# Substitutions in a minibinder against a ricin B lectin domain-containing protein from Pleosporales

Target sequence: MATPDLDTNQWYQIYLGEDKNGQSLVGTSLYTGSGTKGAVFLSPSNTTEPVQNWQIFPVTVNDTTAYTLRSKDSGPNGFLGAQYTPEEATEGKTRPAMFRGDVANNNVYWSFGSWGDGTWFLTCAANGSDYRMNKKNNGIMAMSPNLTAPQNGQRYSFAPIAKIDDVKYSSVNVS

Starting binder sequence: QDLEELVRRYGLTPEEAEVLKKFRKFMRLIEKSPLSDEDIRELLKEEKQQMPGFPAPVIKVIDKMEEEFLEESRRRRRR

Predicted starting complex, target first:
């Protein structure tokens, strides 16, 4: 399985398709309180915004490599994830969100697949490989069924922004 | 801006003030998004569900902030 060439000590822009000046992934911080979630959506690219700065950190899960993704705004304990339910997955209603690492299970473990054109798709362990992060035609993010050809809303690219210089981001603590 | 006055007027805790600050930031972020008015309303509804409870007077301020945001956003998206 090919993976992007990513540096753990780097803030990344994650942008839709091939235009880094188009739209980029946003992950907001969480509110205080048990069970709260942060928001995930696409906005016009602006790499000065912490919500658009992502650390991609490898972890080992059952002897395989998976990835956790946290934004500079969500902080060391706020991770990109997707909560799986069979009903929501079937209807395409499962949405990416930001989760706390200490209450996450397998819904913050990600894998990458190559479209072969320099862009990547993202799958979450909780949803399985048949569902990918997608911008739907109405603009709402979802975990959508895998299709046989590259989908514009399922194509993502990575660009380095800046080196991470904060010890809080030198490890991950996920359940 | 007016956040410091809201804190003083309604006696908000630091945690409550941070919640309002975060909500205003969220509205600024989605204002820039390519989402339709319907999708913005859906995202606002979901975001409010993540917020802790507030006394009724503060809830009314939050609702007014949301109404003003939606009105301004609608104006900016007109041709």
């Amino acid at each position: 399985m090919a993976t992007p060439d990513l540096d753990t000590n780097q803030w990344y822009q994650i942008y839709l398709g091939e235009d880094k000046n188009g739209q980029s992934l946003v992950g907001t911080s969480l509110y205080t309180g048990s069970g709260t979630k942060g928001a995930v959506f696409l906005s016009p690219s602006n790499t000065t915004e912490p919500v658009q700065n992502w650390q991609i950190f490898p972890v080992t899960v059952n002897d395989t490599t998976a990835y956790t993704l946290r934004s500079k705004d969500s902080g060391p304990n706020g991770f990109l994830g997707a909560q799986y339910t069979p009903e929501e997955a079937t209807e395409g209603k499962t949405r990416p969100a930001m989760f706390r690492g200490d209450v996450a299970n397998n819904n913050v473990y990600w894998s990458f697949g190559s479209w072969g054109d320099g862009t990547w798709f993202l799958t979450c362990a909780a949803n399985g490989s048949d569902y990918r992060m997608n911008k739907k035609n109405n603009g709402i993010m979802a975990m959508s069924p895998n299709l046989t050809a590259p989908q514009n809303g399922q194509r993502y690219s990575f660009a380095p922004i800046a080196k991470i210089d904060d010890v809080k981001y030198s490890s991950v603590n996920v359940s | 801006q007016d956040l410091e006055e809201l804190v003083r007027r309604y006696g908000l805790t630091p945690e409550e003030a941070e919640v309002l600050k975060k909500f205003r930031k969220f509205m600024r972020l989605i204002e820039k998004s390519p989402l339709s008015d319907e999708d913005i309303r859906e995202l606002l509804k979901e975001e409010k569900q993540q917020m802790p409870g507030f006394p009724a007077p503060v809830i009314k301020v939050i609702d007014k902030m949301e109404e003003e945001f939606l009105e301004e956003s609608r104006r900016r998206r007109r041709r």

Every structure and effect on binding described here was computed by a prediction model, and none was measured.

## Step 1: Val19Asn

Val19Asn gave a better predicted binder. In the binder's second helix, valine had simply rested against the target's Tyr31. Asparagine kept that contact and hydrogen-bonded to the target's Thr32, including its backbone. An amide can pair with polar groups that valine cannot, which probably explains the gain. This design became the baseline.

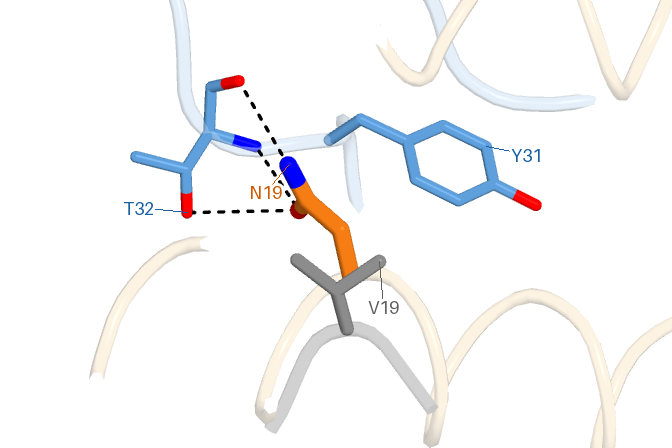
Val19Asn beside the target's Tyr31 and Thr32, with the old side chain gray, the new one orange and target residues blue. Only one of the repeated predictions is pictured each time, with dashes for its possible hydrogen bonds; the text follows the consensus of the predictions, so the two can differ.

## Step 2: Lys25Val + Glu46Tyr

With Lys25Val + Glu46Tyr, predicted affinity fell. The binder's Lys25 had formed a salt bridge with the target's Asp73, whereas valine made no lasting contact. In the third helix, Tyr46 still lay against the target's Arg95 but lost the salt bridge that glutamate had made. Either lost charge pair could have mattered, and neither substitution was kept.

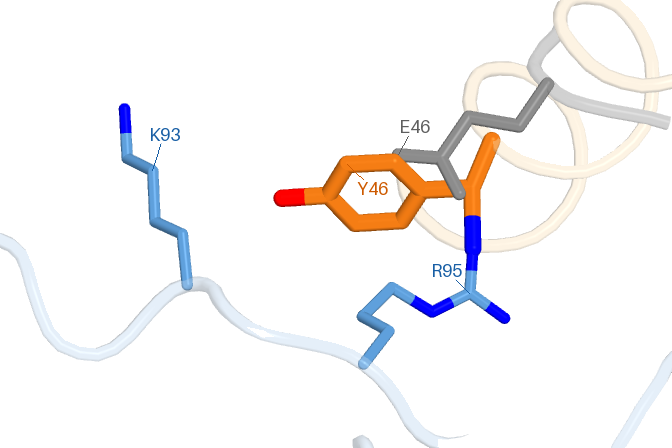
Glu46Tyr with the target's Lys93 and Arg95.

## Step 3: Val7Ile

Val7Ile left the ranking essentially unchanged. Neither side chain at this first-helix position made sustained contact with the target, so the extra methyl group apparently had little to offer. Valine stayed.

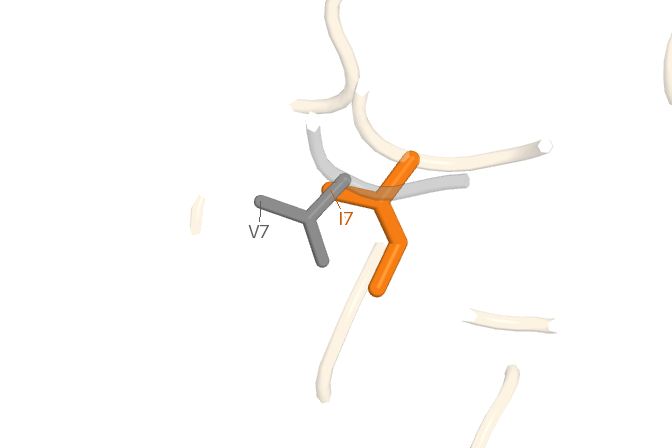
Val7Ile, with no target residue near enough to draw.

## Step 4: Lys22Tyr + Phe23Tyr + Glu46Gln

Lys22Tyr + Phe23Tyr + Glu46Gln ranked worse, and the model could not place the binder with confidence. In the baseline, the binder's Lys22 had touched the target's Ser29 and Tyr31 and hydrogen-bonded to the backbone of its Leu30. The binder's Phe23 had only grazed that tyrosine, while Glu46 had paired with the target's Arg95. Removing the two engaged charges was a plausible cause, but the effects could not be separated. The baseline stood.

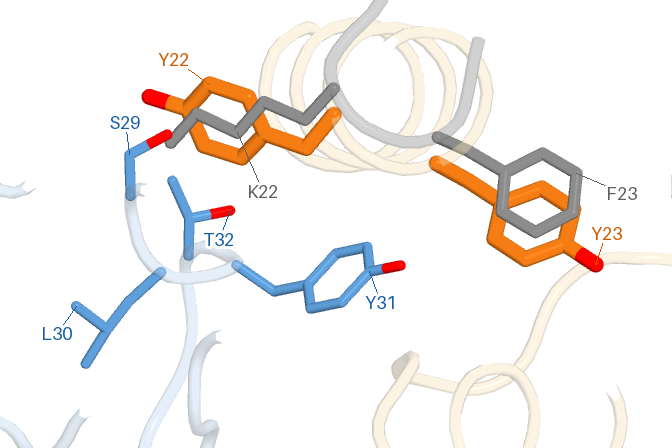
Lys22Tyr + Phe23Tyr with the target's Ser29, Leu30, Tyr31 and Thr32.

## Step 5: Glu15Asn

Glu15Asn was about level by the score and was not adopted. In the binder's second helix, asparagine lay against the target's Thr32 just as glutamate had, suggesting that this contact did not need a negative charge.

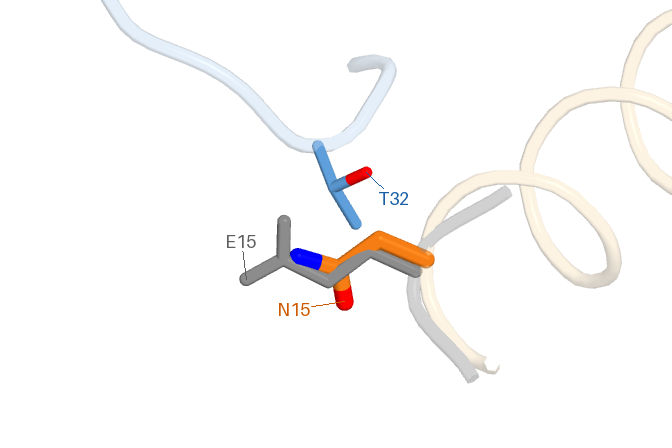
Glu15Asn next to the target's Thr32.

## Step 6: Gln50Glu

Predicted affinity hardly moved with Gln50Glu. Both of these similarly shaped third-helix residues touched the target's Tyr31 and Lys37 and hydrogen-bonded to the Lys37 backbone. The added charge formed no salt bridge with that lysine, and glutamine was retained.

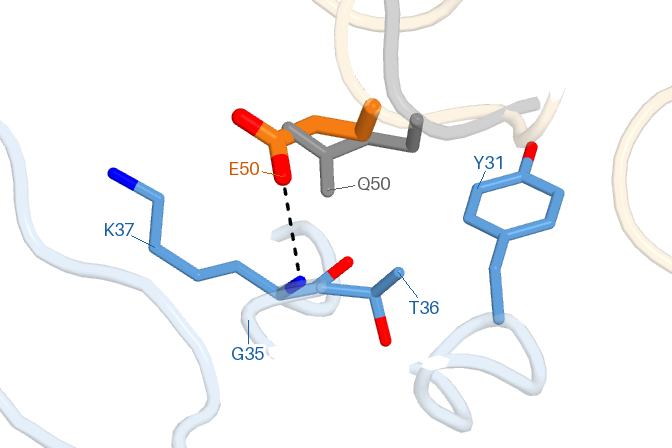
Gln50Glu with the target's Tyr31, Gly35, Thr36 and Lys37.

## Step 7: Lys22Val + Glu47Val

Lys22Val + Glu47Val was a far poorer predicted binder, with no reliable placement on the target. The binder's Lys22 and Glu47 had met the same target loop from different helices, hydrogen-bonding to the Leu30 backbone and to Tyr31, respectively. Valine's short, nonpolar side chain can make neither bond, which may explain the result. The pair was discarded.

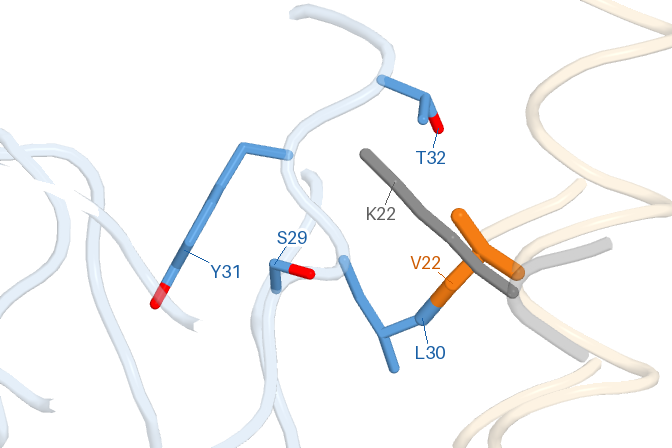
Lys22Val with the target's Ser29, Leu30, Tyr31 and Thr32.

## Step 8: Asn19Tyr + Leu43Lys + Glu46Gln

Asn19Tyr + Leu43Lys + Glu46Gln ranked much worse, and its binding arrangement was uncertain. A bulky ring replaced the amide that had bonded to the target's Thr32, a charge replaced the leucine against its Ile140, and the acidic partner of its Arg95 became neutral. Any of these could have been costly, and none was carried forward.

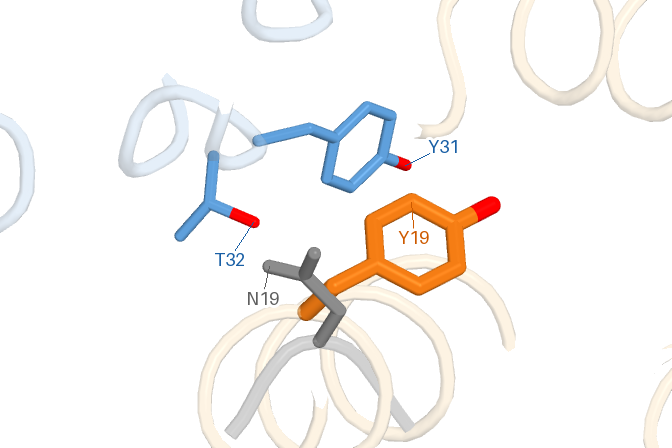
Asn19Tyr beside the target's Tyr31 and Thr32.

## Step 9: Phe26Met + Lys32Ile + Leu35Val

Phe26Met + Lys32Ile + Leu35Val was superior by the score. In the second helix, Phe26 had pressed against the target's Ala39 and Phe41, whereas methionine only brushed its Tyr31 and Ala39. The binder's Ile32 kept lysine's contact with the target's Pro44. In the following binder loop, Val35 made lighter contact than leucine had with the target's Gly139 and Ile140.

Elsewhere, the binder's Phe23 settled against the target's Tyr31, and its Pro34 against the target's Gln23. The contacts did not clearly explain the gain or single out a substitution. All three entered the baseline.

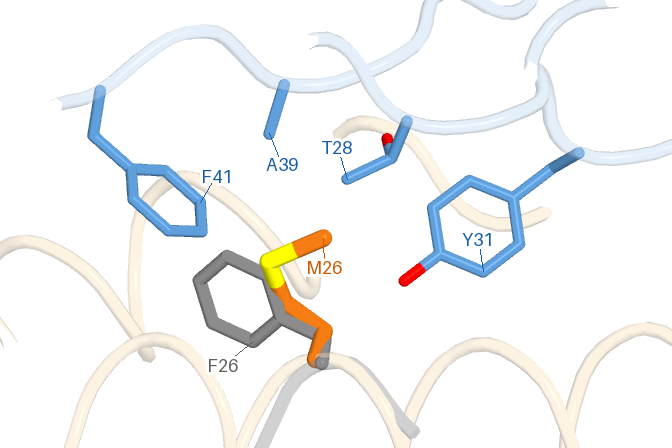
Phe26Met with the target's Thr28, Tyr31, Ala39 and Phe41.

## Step 10: Asp39Ser + Gln50Asn

Predicted affinity rose with Asp39Ser + Gln50Asn, both in the third helix. Aspartate had leaned on the target's Asn138 and Ile140, while serine hydrogen-bonded to the Asn138 backbone. Asn50 preserved the contacts with the target's Tyr31 and Lys37 and added a backbone-to-backbone hydrogen bond with Lys37.

The binder's Lys22 also switched its hydrogen bonding from the target's Leu30 to Ser29, and its Lys25 lost the salt bridge to the target's Asp73. Shorter side chains may have let the helix sit closer, although neither was tested alone. The pair joined the baseline.

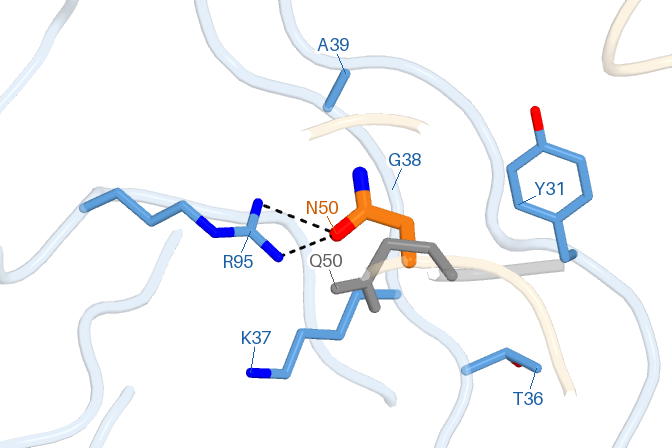
Gln50Asn with the target's Tyr31, Thr36, Lys37, Gly38, Ala39 and Arg95.

## Step 11: Ile30Leu + Glu47Gln

Ile30Leu + Glu47Gln was expected to be a weaker binder. In the second helix, leucine only skimmed the target's Phe41, against which isoleucine had packed. Gln47 gave up glutamate's packing and hydrogen bond with the target's Tyr31 and touched its Ala39 instead. A looser hold on either aromatic ring could have been responsible, and the baseline was kept.

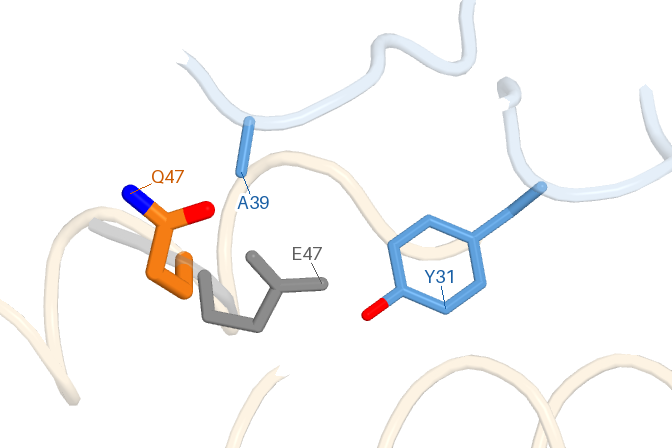
Glu47Gln with the target's Tyr31 and Ala39.

## Step 12: Ile30Val + Glu47Asn

Ile30Val + Glu47Asn was inferior by the score. Val30 still met the target's Phe41, and Asn47 still touched and hydrogen-bonded to its Tyr31, so these contacts did not explain the decline. A carboxylate may be a better partner than an amide for the tyrosine hydroxyl, but the simultaneous change at binder position 30 left that unproven. Neither substitution was retained.

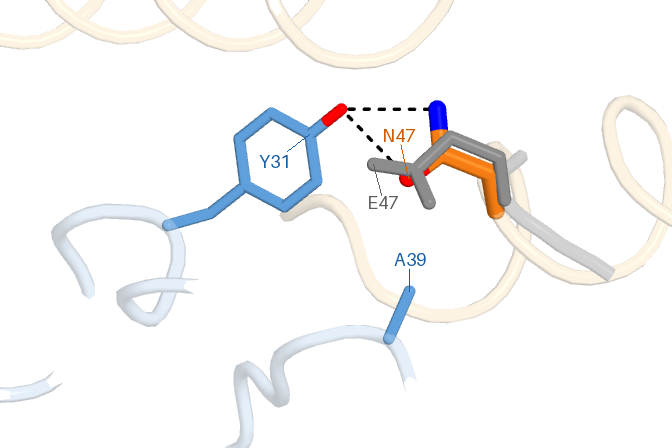
Glu47Asn with the target's Tyr31 and Ala39.

## Step 13: Ile62Ala

Ile62Ala lowered predicted affinity sharply and was dropped. Neither residue at this fourth-helix position made persistent contact with the target. Even so, the binder's Lys22 lost its hydrogen bonds to the target's Ser29, bonding to the Leu30 backbone instead, and its Met26 left the target's Thr28. Isoleucine may have supported the binder's core and thereby positioned the contacting helices.

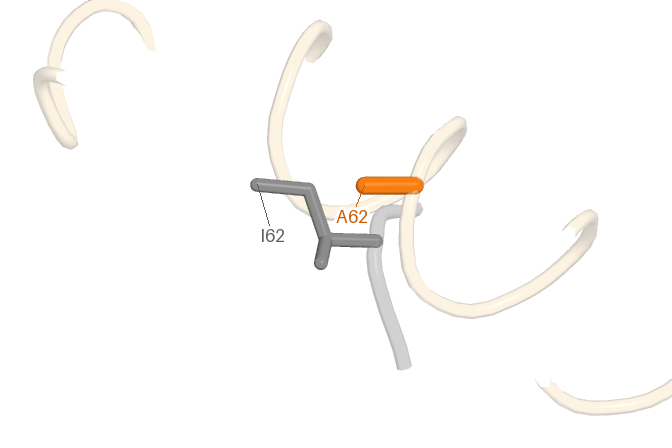
Ile62Ala, with no target residue close enough to show.

## Step 14: Val35Pro + Asn50Gln

Val35Pro + Asn50Gln ranked far worse. Neither valine nor proline engaged the target steadily from the binder's loop. Gln50 still touched the target's Tyr31 and Lys37 and bonded to the Lys37 backbone, though no longer through its own backbone. The binder's Lys22 and Met26 shifted as in step 13. Proline may have strained the loop, or the longer glutamine may have fitted less well. The baseline remained.

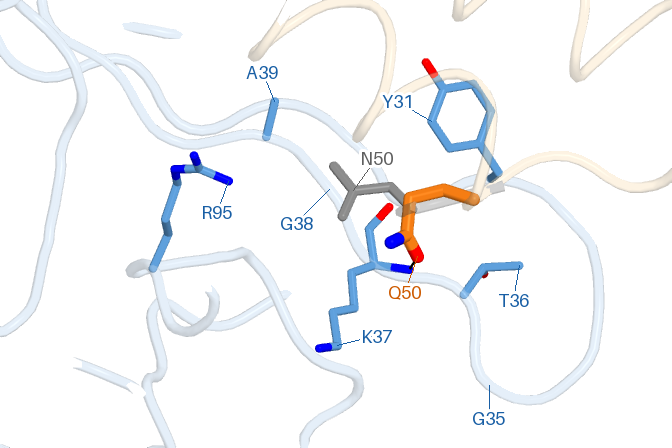
Asn50Gln with the target's Tyr31, Gly35, Thr36, Lys37, Gly38, Ala39 and Arg95.

## Step 15: Val35Glu + Gln49Glu

Val35Glu + Gln49Glu was expected to be a much weaker binder and was set aside. Glu35 came into only faint contact with the target's Asn138 and Gly139, and binder position 49, in the third helix, had no stable target contact before or after. The same shifts at the binder's Lys22 and Met26 recurred. Neither new charge found a salt-bridge partner on the target, but the size of the loss was unexplained.

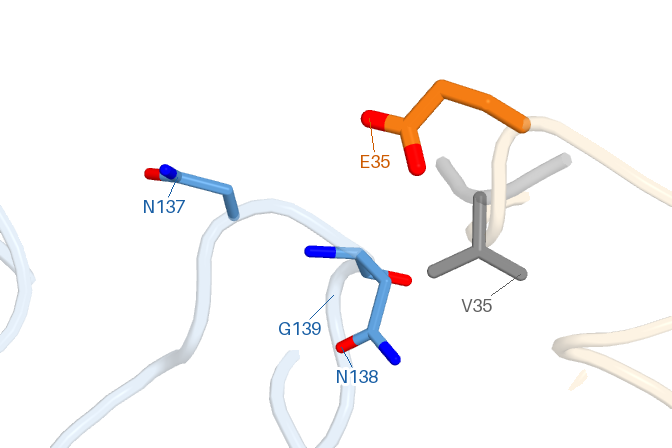
Val35Glu with the target's Asn137, Asn138 and Gly139.

## Step 16: Glu15Trp + Pro52Val

With Glu15Trp + Pro52Val, predicted affinity fell steeply, and the model found no convincing complex. The binder's Glu15 had touched the target's Thr32, and its Pro52, in the loop after the third helix, had touched the target's Thr36. Tryptophan may have crowded a spot that accepted asparagine, or losing proline may have loosened the loop. Neither was kept.

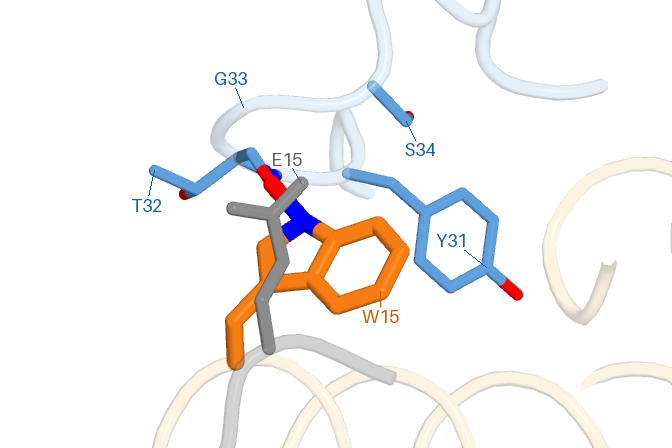
Glu15Trp with the target's Tyr31, Thr32, Gly33 and Ser34.

## The final design

The best design came from step 10 and carried Val19Asn + Phe26Met + Lys32Ile + Leu35Val + Asp39Ser + Gln50Asn. It ranked far better than the starting binder, and its interface was predicted with confidence.

Final binder sequence: QDLEELVRRYGLTPEEAENLKKFRKMMRLIEISPVSDESIRELLKEEKQNMPGFPAPVIKVIDKMEEEFLEESRRRRRR

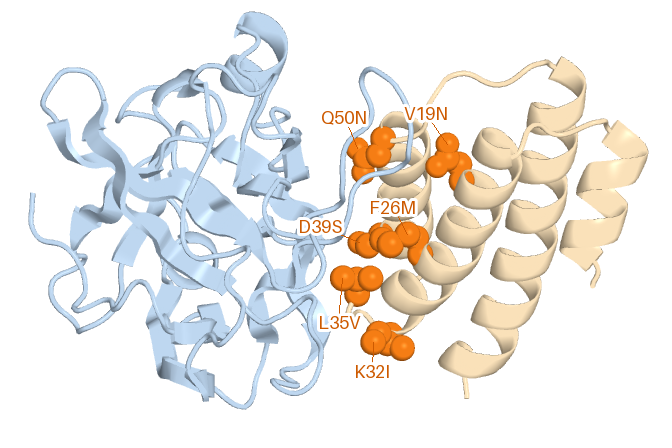
The whole final complex, with the target pale blue, the binder pale orange and side chains that differ from the start as orange spheres.

## What this target wants from a binder

The predictions favored polar partners for the target loop around Tyr31. Binder position 19 offered the clearest case, since asparagine, bonding to the target's Thr32, helped on its own. The binder's Lys22 bonded to the target's Ser29 and its Glu47 to Tyr31, with Met51 also against that ring. Short polar residues at binder positions 39 and 50 were favored as a pair and bonded to the backbone of the target's Asn138 and Lys37.

Nonpolar side chains covered the target's strands: the binder's Met26, Leu29 and Ile30 met Phe41, and its Leu43 met Ile140. The binder's Glu46 lay against the target's Arg95.

The predictions argued against shrinking the binder's Ile62 to alanine, even though it lay outside the interface. Designs that replaced Lys22, Glu46 or Glu47, or put bulky aromatics at 15 or 19, proline or glutamate at 35, or lysine at 43, also ranked worse. Those warnings are less certain, because each substitution came with others.